Nanobody design against a BrnT family toxin

An aspartate in a loop of the target, a BrnT family toxin from Athalassotoga saccharophila, meets both CDR1 and CDR2 of the starting nanobody. A methionine lies in the same loop, and the flanking helices carry several glutamates. All structures and binding effects here are computed predictions, not measurements.

Target sequence: MICLGRIYLWTKGSIEHIAKHDVMPEEVEEDIFDDKPLFMVSNRDGKDRMYVLCRTLTNRLLFVVITKPVKNQVKIITARDMTDKDIRLYKKRGAR

Starting nanobody: EVQLQASGGGLVQAGGSLRLSCAASRSLFSGKAMGWYRQAPGKQRELVASINSRGYTYYPDSVKGRFAISRDNAENTVYLQMNSLKPEDTAVYYCNTISLDYGDFWGQGTQVTVSS

The predicted pose of the binder on its target:
């Protein structure tokens, strides 16, 4: 049971989708161990989504797209490695 | 060159174990997540284990704790250790790369039959 205020909702479809980017659910869930993740909010196509730029326990840098939480539950839309642009945004996060 | 050759199936009693292996070409294996799937007669093919290039694994609840996937990157081979087998695990087992770039190619599977 996850007691971190966020519960990821996984489906067979979402698990297979992120696997196409060589990403596994446990790696996404390791965002709880990044002490400085970058959160961004986007309204794309009329849908509210959150982007999470985070580091895994193995120092893999992930770009994760999730739905806004509903009752502390979030759905995974996609997850992939950060691009160079994403990495630059992530590294600047410490200047907040 | 052999592309997704699954082997190691057979007949086993309930509670028994089998180890499946899958040799893949380098292009289908290197840097890719790999999966084991199964299909019983009249049912849709389902994922039963996956492993990414970094060794992270996923299992659905139906097999979690009983199945273990592993990979040998030097040999481009993925394995499935199946323990505590049940009659409902009876199916043809397939391995494949989890990638959009390779389409729906499926090699030959290996039959696993679990008798009660």
């Amino acid at each position: 049971m996850i007691c971190l205020g966020r519960i990821y909702l996984w489906t067979k479809g979402s698990i297979e989708h992120i696997a196409k980017h060589d990403v596994m659910p446990e790696e996404v869930e390791e965002d709880i161990f990044d002490d400085k993740p970058l959160f961004m909010v986007s309204n794309r196509d009329g849908k509210d989504r959150m982007y999470v730029l985070c580091r895994t326990l193995t120092n893999r840098l992930l770009f994760v797209v999730i739905t806004k939480p509903v009752k502390n539950q979030v759905k995974i839309i996609t997850a992939r490695d950060m691009t160079d642009k994403d990495i630059r945004l992530y590294k600047k996060r410490g200047a907040r | 060159e052999v592309q997704l050759q699954a082997s190691g199936g057979g007949l086993v009693q309930a509670g028994g174990s089998l180890r499946l292996s899958c040799a893949a070409s380098r292009s289908l294996f290197s840097g890719k997540a790999m999966g084991w799937y199964r299909q019983a007669p009249g049912k849709q093919r389902e994922l039963v284990a996956s492993i990414n290039s970094r060794g992270y694994t996923y299992y659905p609840d139906s097999v979690k704790g009983r199945f273990a996937i592993s990979r040998d990157n030097a040999e481009n081979t993925v394995y499935l250790q199946m323990n505590s087998l049940k009659p409902e695990d009876t199916a043809v087992y397939y391995c494949n790369t989890i990638s959009l770039d390779y389409g729906d190619f499926w090699g030959q599977g290996t039959q696993v039959t679990v008798s009660s």

Residues are numbered sequentially along each chain, not by an antibody scheme. Every substitution is in the nanobody, and each design is compared with the reference, the best design up to that point.

1. Asparagine 52 to serine, in CDR2. Asn52 lies against target Asp22 and Met24 and hydrogen-bonds to Glu27 and the Asp22 backbone. Built into the reference, the substitution greatly loosens predicted binding. No reliable binding pose emerges. Serine is probably too short to bridge the loop and the helix as the amide does.

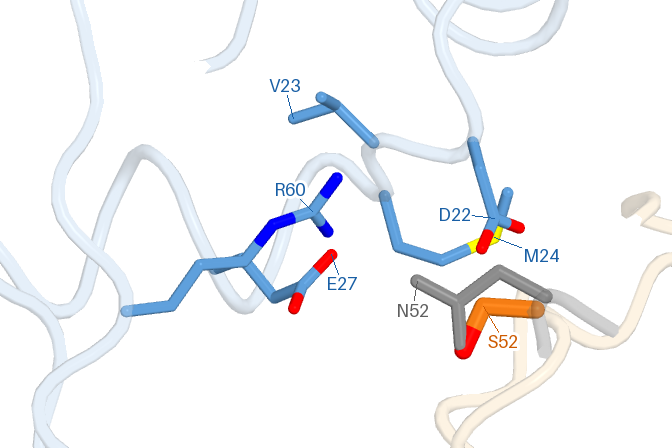
Asparagine 52 to serine, with the old side chain gray, the new one orange, and target residues including Asp22, Met24 and Glu27 blue. In every panel, a dashed line is a polar contact in that particular model; the description keeps to bonds found in a majority of the models.

2. Tyrosine 58 to isoleucine, in CDR2. Tyr58 rests on target Ile15. In the prediction, this appears to compromise binding severely. The nanobody cannot be placed with confidence. Isoleucine is also hydrophobic, so the contact may depend on the ring's reach and flat face.

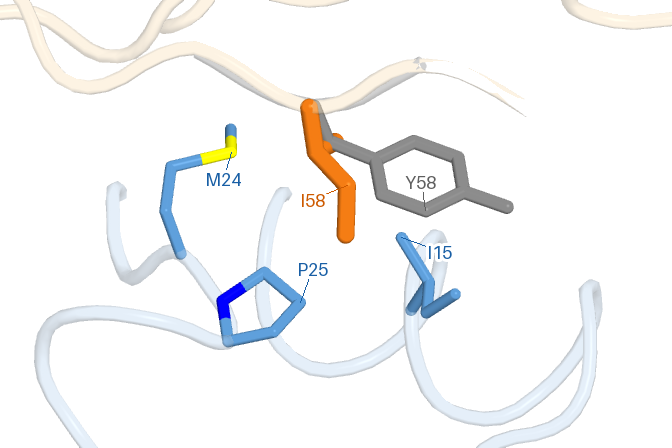
Tyrosine 58 to isoleucine, overlaid on the earlier pose, with target Ile15, Met24 and Pro25.

3. Isoleucine 98 to glutamate, in CDR3. Ile98 sits against target Ala19. Modelled binding deteriorates sharply versus the reference, and the pose is uncertain. A likely cost is placing a carboxylate on a nonpolar patch near target Glu16 and Asp22.

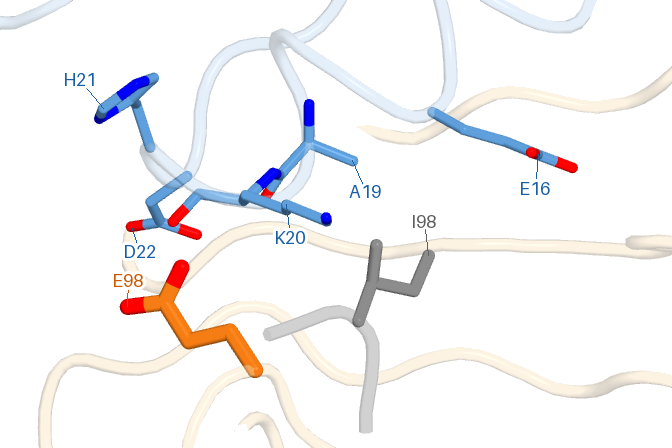
Isoleucine 98 to glutamate, with target Glu16, Ala19, Lys20 and Asp22.

4. Glycine 31 to leucine, in CDR1. Gly31 only grazes target Asp22. The substitution seems not to matter for predicted binding and is not kept. Leu31 stays just as peripheral, and binder Leu100 loses its contact with target Lys20. The added side chain apparently finds little to engage.

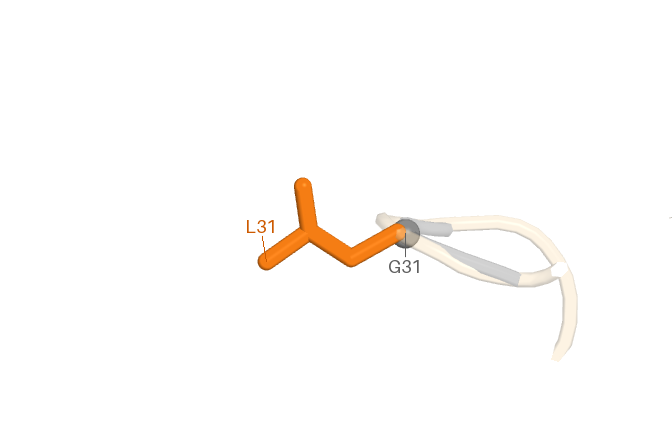
Glycine 31 to leucine, with no target residue near enough to show.

5. Arginine 54 to glutamate, in CDR2. Arg54 lies against target Arg60 despite their shared positive charge. If we introduce glutamate, we see far looser computed binding, with no dependable pose. Opposite charges might seem a better match, but target Asp22 and Glu27 are nearby too, and this acidic neighbourhood may outweigh any attraction to Arg60.

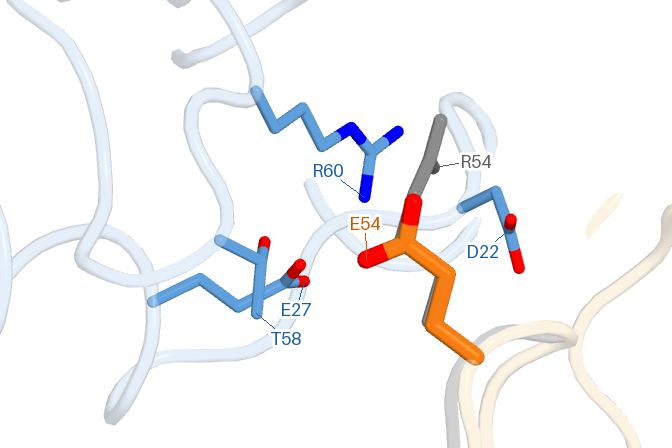
Arginine 54 to glutamate, with target Asp22, Glu27 and Arg60.

6. Asparagine 52 to isoleucine. This replaces the amide that bonds to target Glu27 and the Asp22 backbone. Placed in the reference, isoleucine loosens modelled binding drastically and leaves the complex poorly defined. Its side chain cannot hydrogen-bond. Together with serine, it suggests that the position needs both polarity and reach.

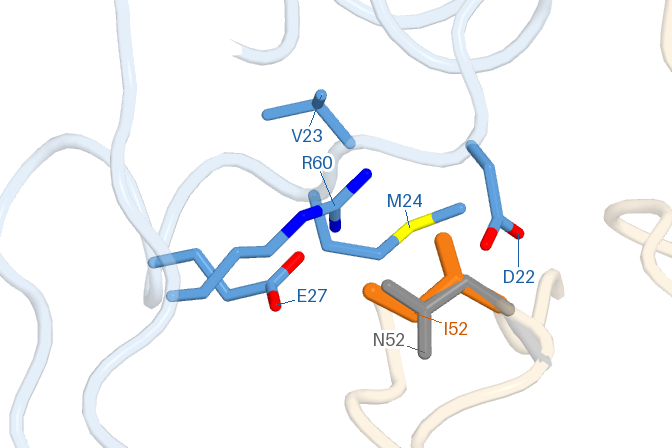
Asparagine 52 to isoleucine, overlaid on the earlier pose, with target Asp22, Met24 and Glu27.

7. Alanine 33 to leucine, in CDR1. Ala33 touches target Ala19, and its backbone hydrogen-bonds to Asp22. By the calculation, leucine appears to weaken binding greatly. No trustworthy pose results. A bulky side chain probably cannot fit where the backbone approaches the target so closely.

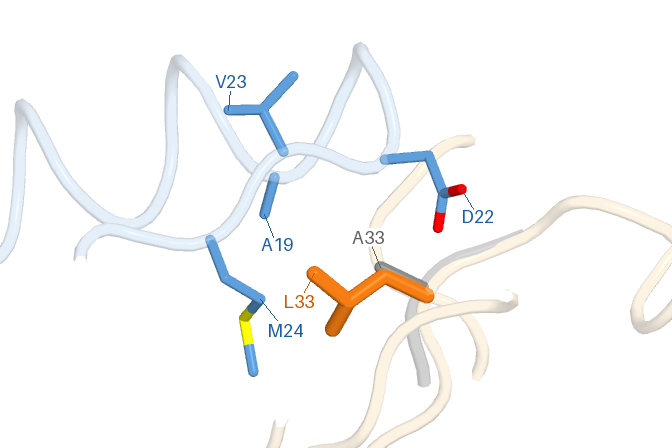
Alanine 33 to leucine, with target Ala19, Asp22 and Met24.

8. Serine 50 to valine, in CDR2. Ser50 scarcely reaches target Met24. Predicted binding improves over the reference, and Val50 is carried forward. Valine packs against Met24, whose greasy side chain probably suits methyl groups better than a hydroxyl.

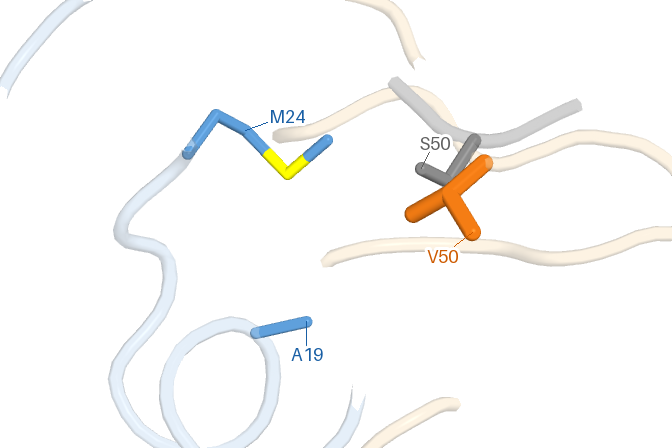
Serine 50 to valine, with target Ala19 and Met24.

9. Arginine 54 to aspartate. The arginine lying against target Arg60 gives way to a short acid. This seems to hurt predicted binding badly, and the new contacts cannot be assigned. Both acids fare alike, which points to unwelcome negative charge, the loss of arginine's long packing surface, or both.

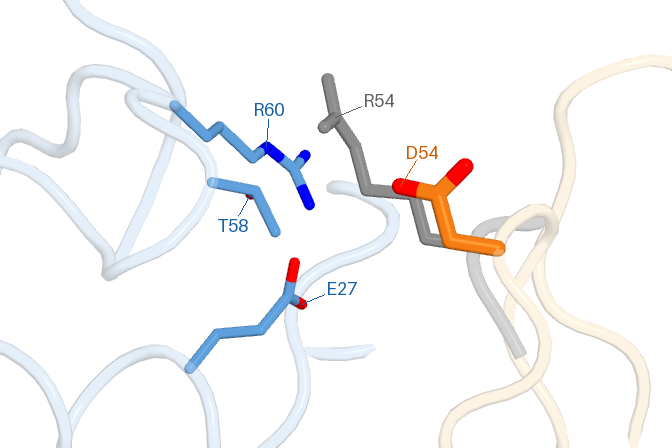
Arginine 54 to aspartate, with target Glu27, Thr58 and Arg60.

10. Serine 53 to threonine and tyrosine 56 to glutamate, both in CDR2. Ser53 hydrogen-bonds to target Asp22 through its backbone and side chain. Tyr56 covers target Met24, Glu26 and Glu27 and hydrogen-bonds to Glu30. With both introduced, we expect much looser binding. There is no convincing pose. Glu56 may be repelled by the target's glutamates, and Thr53 may crowd Asp22, but their effects cannot be separated.

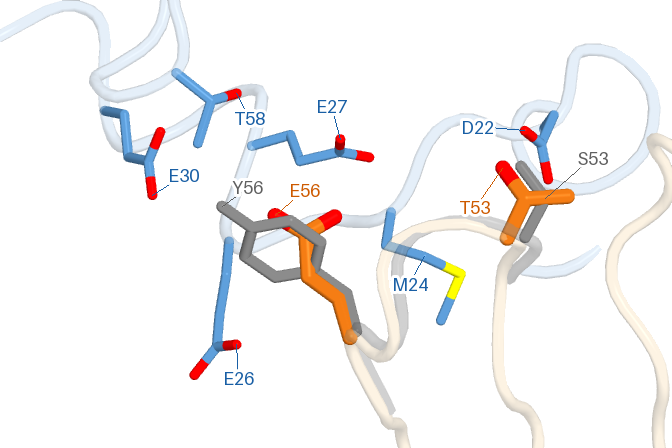
Serine 53 to threonine and tyrosine 56 to glutamate, overlaid on the earlier pose, with target Asp22, Met24, Glu26, Glu27 and Glu30.

11. Serine 53 to arginine. This removes the hydroxyl that bonds to target Asp22. Engineered into the reference, arginine loosens predicted binding by a wide margin, and the interface is unresolved. Although its charge complements aspartate, it is probably too large for such a close approach.

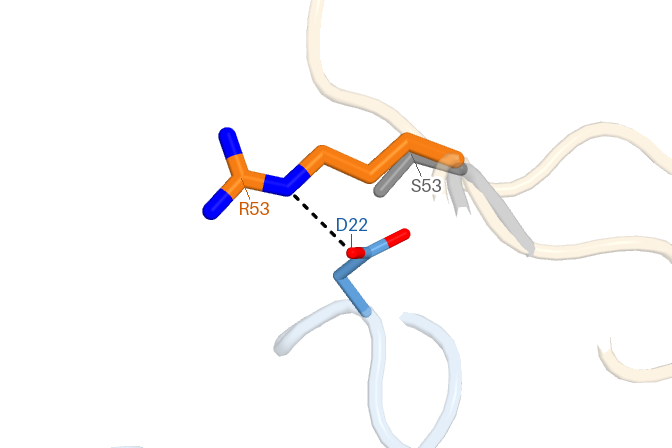
Serine 53 to arginine, with target Asp22.

12. Glycine 31 to asparagine in CDR1, and leucine 100 to serine in CDR3. Gly31 skims target Asp22, while Leu100 in the current reference rests on target Lys20 and His21. The pair appears to boost computed binding, and both enter the reference. Asn31 still hardly meets Asp22, and Ser100 only brushes Lys20. These contacts do not explain the gain, and neither substitution can be credited alone.

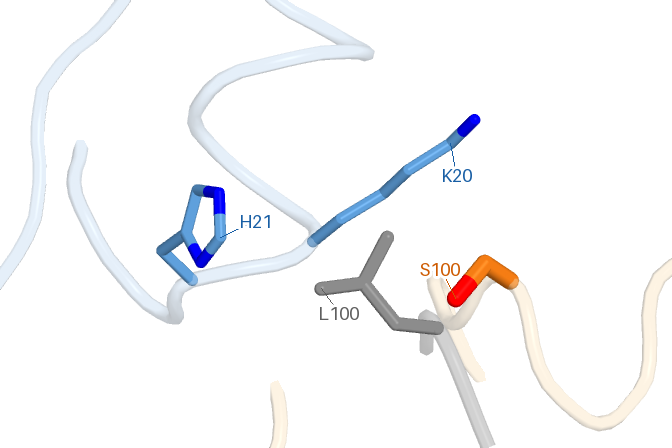
Leucine 100 to serine, with target Lys20 and His21.

13. Isoleucine 98 to phenylalanine. Ile98 now contacts target Ala19 and Lys20. Modelled binding improves over the reference, and Phe98 is kept. The ring retains those contacts and extends to target Glu16, while framework Glu46 loses its salt bridge to target Lys12. Broader packing along the helix plausibly outweighs that loss, without the charge that glutamate brings to position 98.

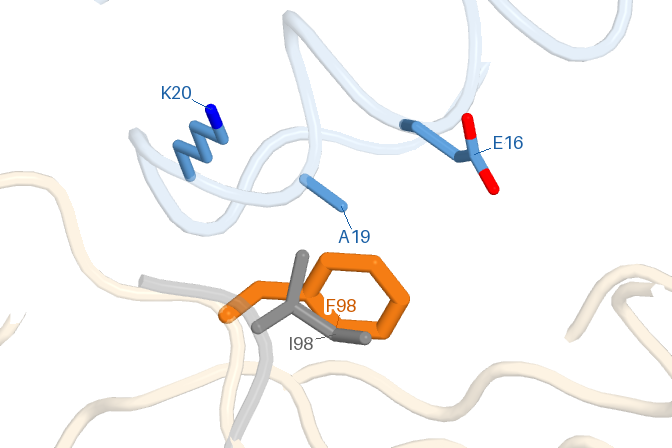
Isoleucine 98 to phenylalanine, with target Glu16, Ala19 and Lys20.

14. Tyrosine 56 to histidine. Tyr56 lies across target Met24, Glu26, Glu27 and Glu30, hydrogen-bonding to Glu30. The substitution seems to make little difference to predicted binding, so tyrosine stays. His56 loses Glu30, keeps the other packing and hydrogen-bonds to Glu26. One polar aromatic ring can apparently stand in for another.

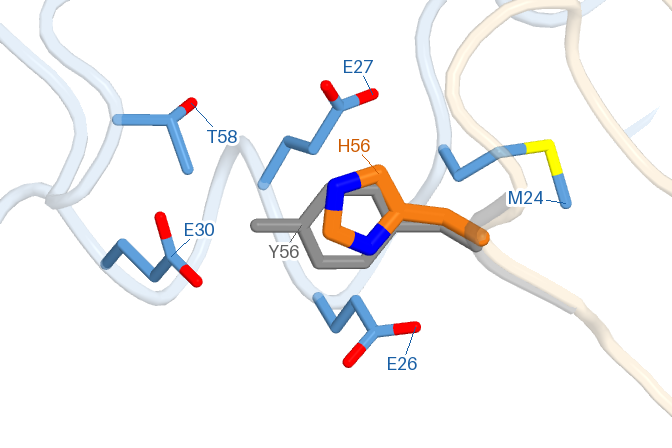
Tyrosine 56 to histidine, with target Met24, Glu26, Glu27 and Glu30.

15. Serine 100 to aspartate. Ser100 makes only glancing contact with target Lys20 and His21. If we introduce aspartate, computed binding holds steady, and the reference is unchanged. Asp100 rests against Lys20, as leucine does in earlier designs, so closer contact from this position seems to add little.

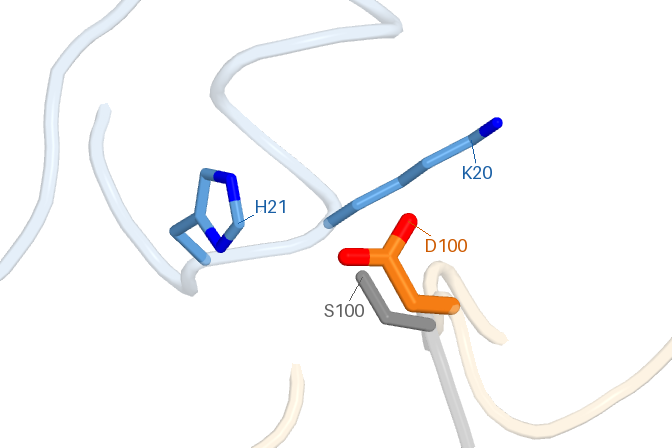
Serine 100 to aspartate, with target Lys20 and His21.

16. Serine 53 to glycine. Ser53 holds target Asp22 with both backbone and hydroxyl. Built into the reference, glycine loosens predicted binding and is not kept. The backbone hydrogen bond survives, but the side-chain bond is gone. That probably explains a clear loss that is milder than with arginine.

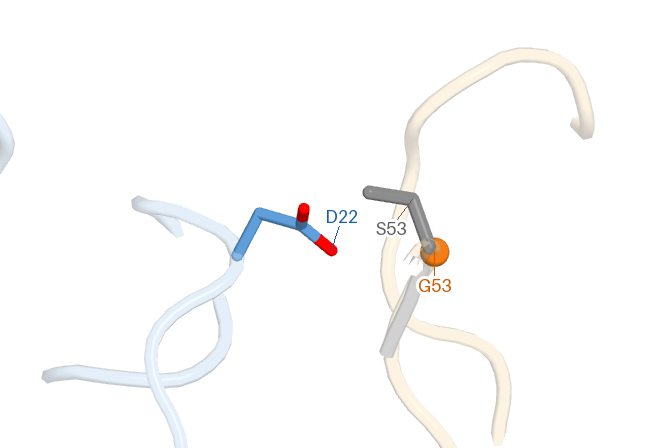
Serine 53 to glycine, with target Asp22.

The best overall is design 13, which combines glycine 31 to asparagine, serine 50 to valine, isoleucine 98 to phenylalanine and leucine 100 to serine. It is predicted to bind far better than the start, with a confidently modelled interface in which framework Tyr37 also packs against and hydrogen-bonds to target Glu16.

Final nanobody: EVQLQASGGGLVQAGGSLRLSCAASRSLFSNKAMGWYRQAPGKQRELVAVINSRGYTYYPDSVKGRFAISRDNAENTVYLQMNSLKPEDTAVYYCNTFSSDYGDFWGQGTQVTVSS

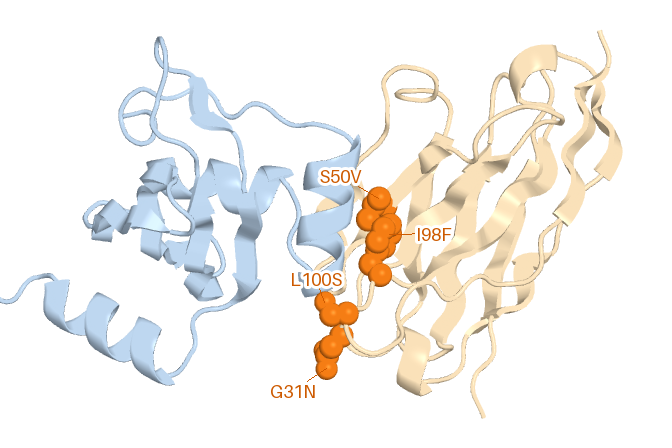
The final complex, with the target pale blue, the nanobody pale orange and side chains that differ from the start as orange spheres.

The predictions favor a close, polar fit around target Asp22: a small alanine at binder position 33, an amide at 52 and a serine hydroxyl at 53. Around this core they favor packing, with Val50 on target Met24, Tyr58 on target Ile15, and Phe98 along the helix around target Ala19. Binder position 56 suits a hydrogen-bonding ring, tyrosine or histidine, and arginine is preferred to either acid at 54 despite target Arg60. Binder positions 31 and 100 are more tolerant, with asparagine and serine favored as a pair. The predictions argue against acids at 54 and 98, bulk at 33 and 53, and removing the amide at 52, the hydroxyl at 53 or the ring at 58.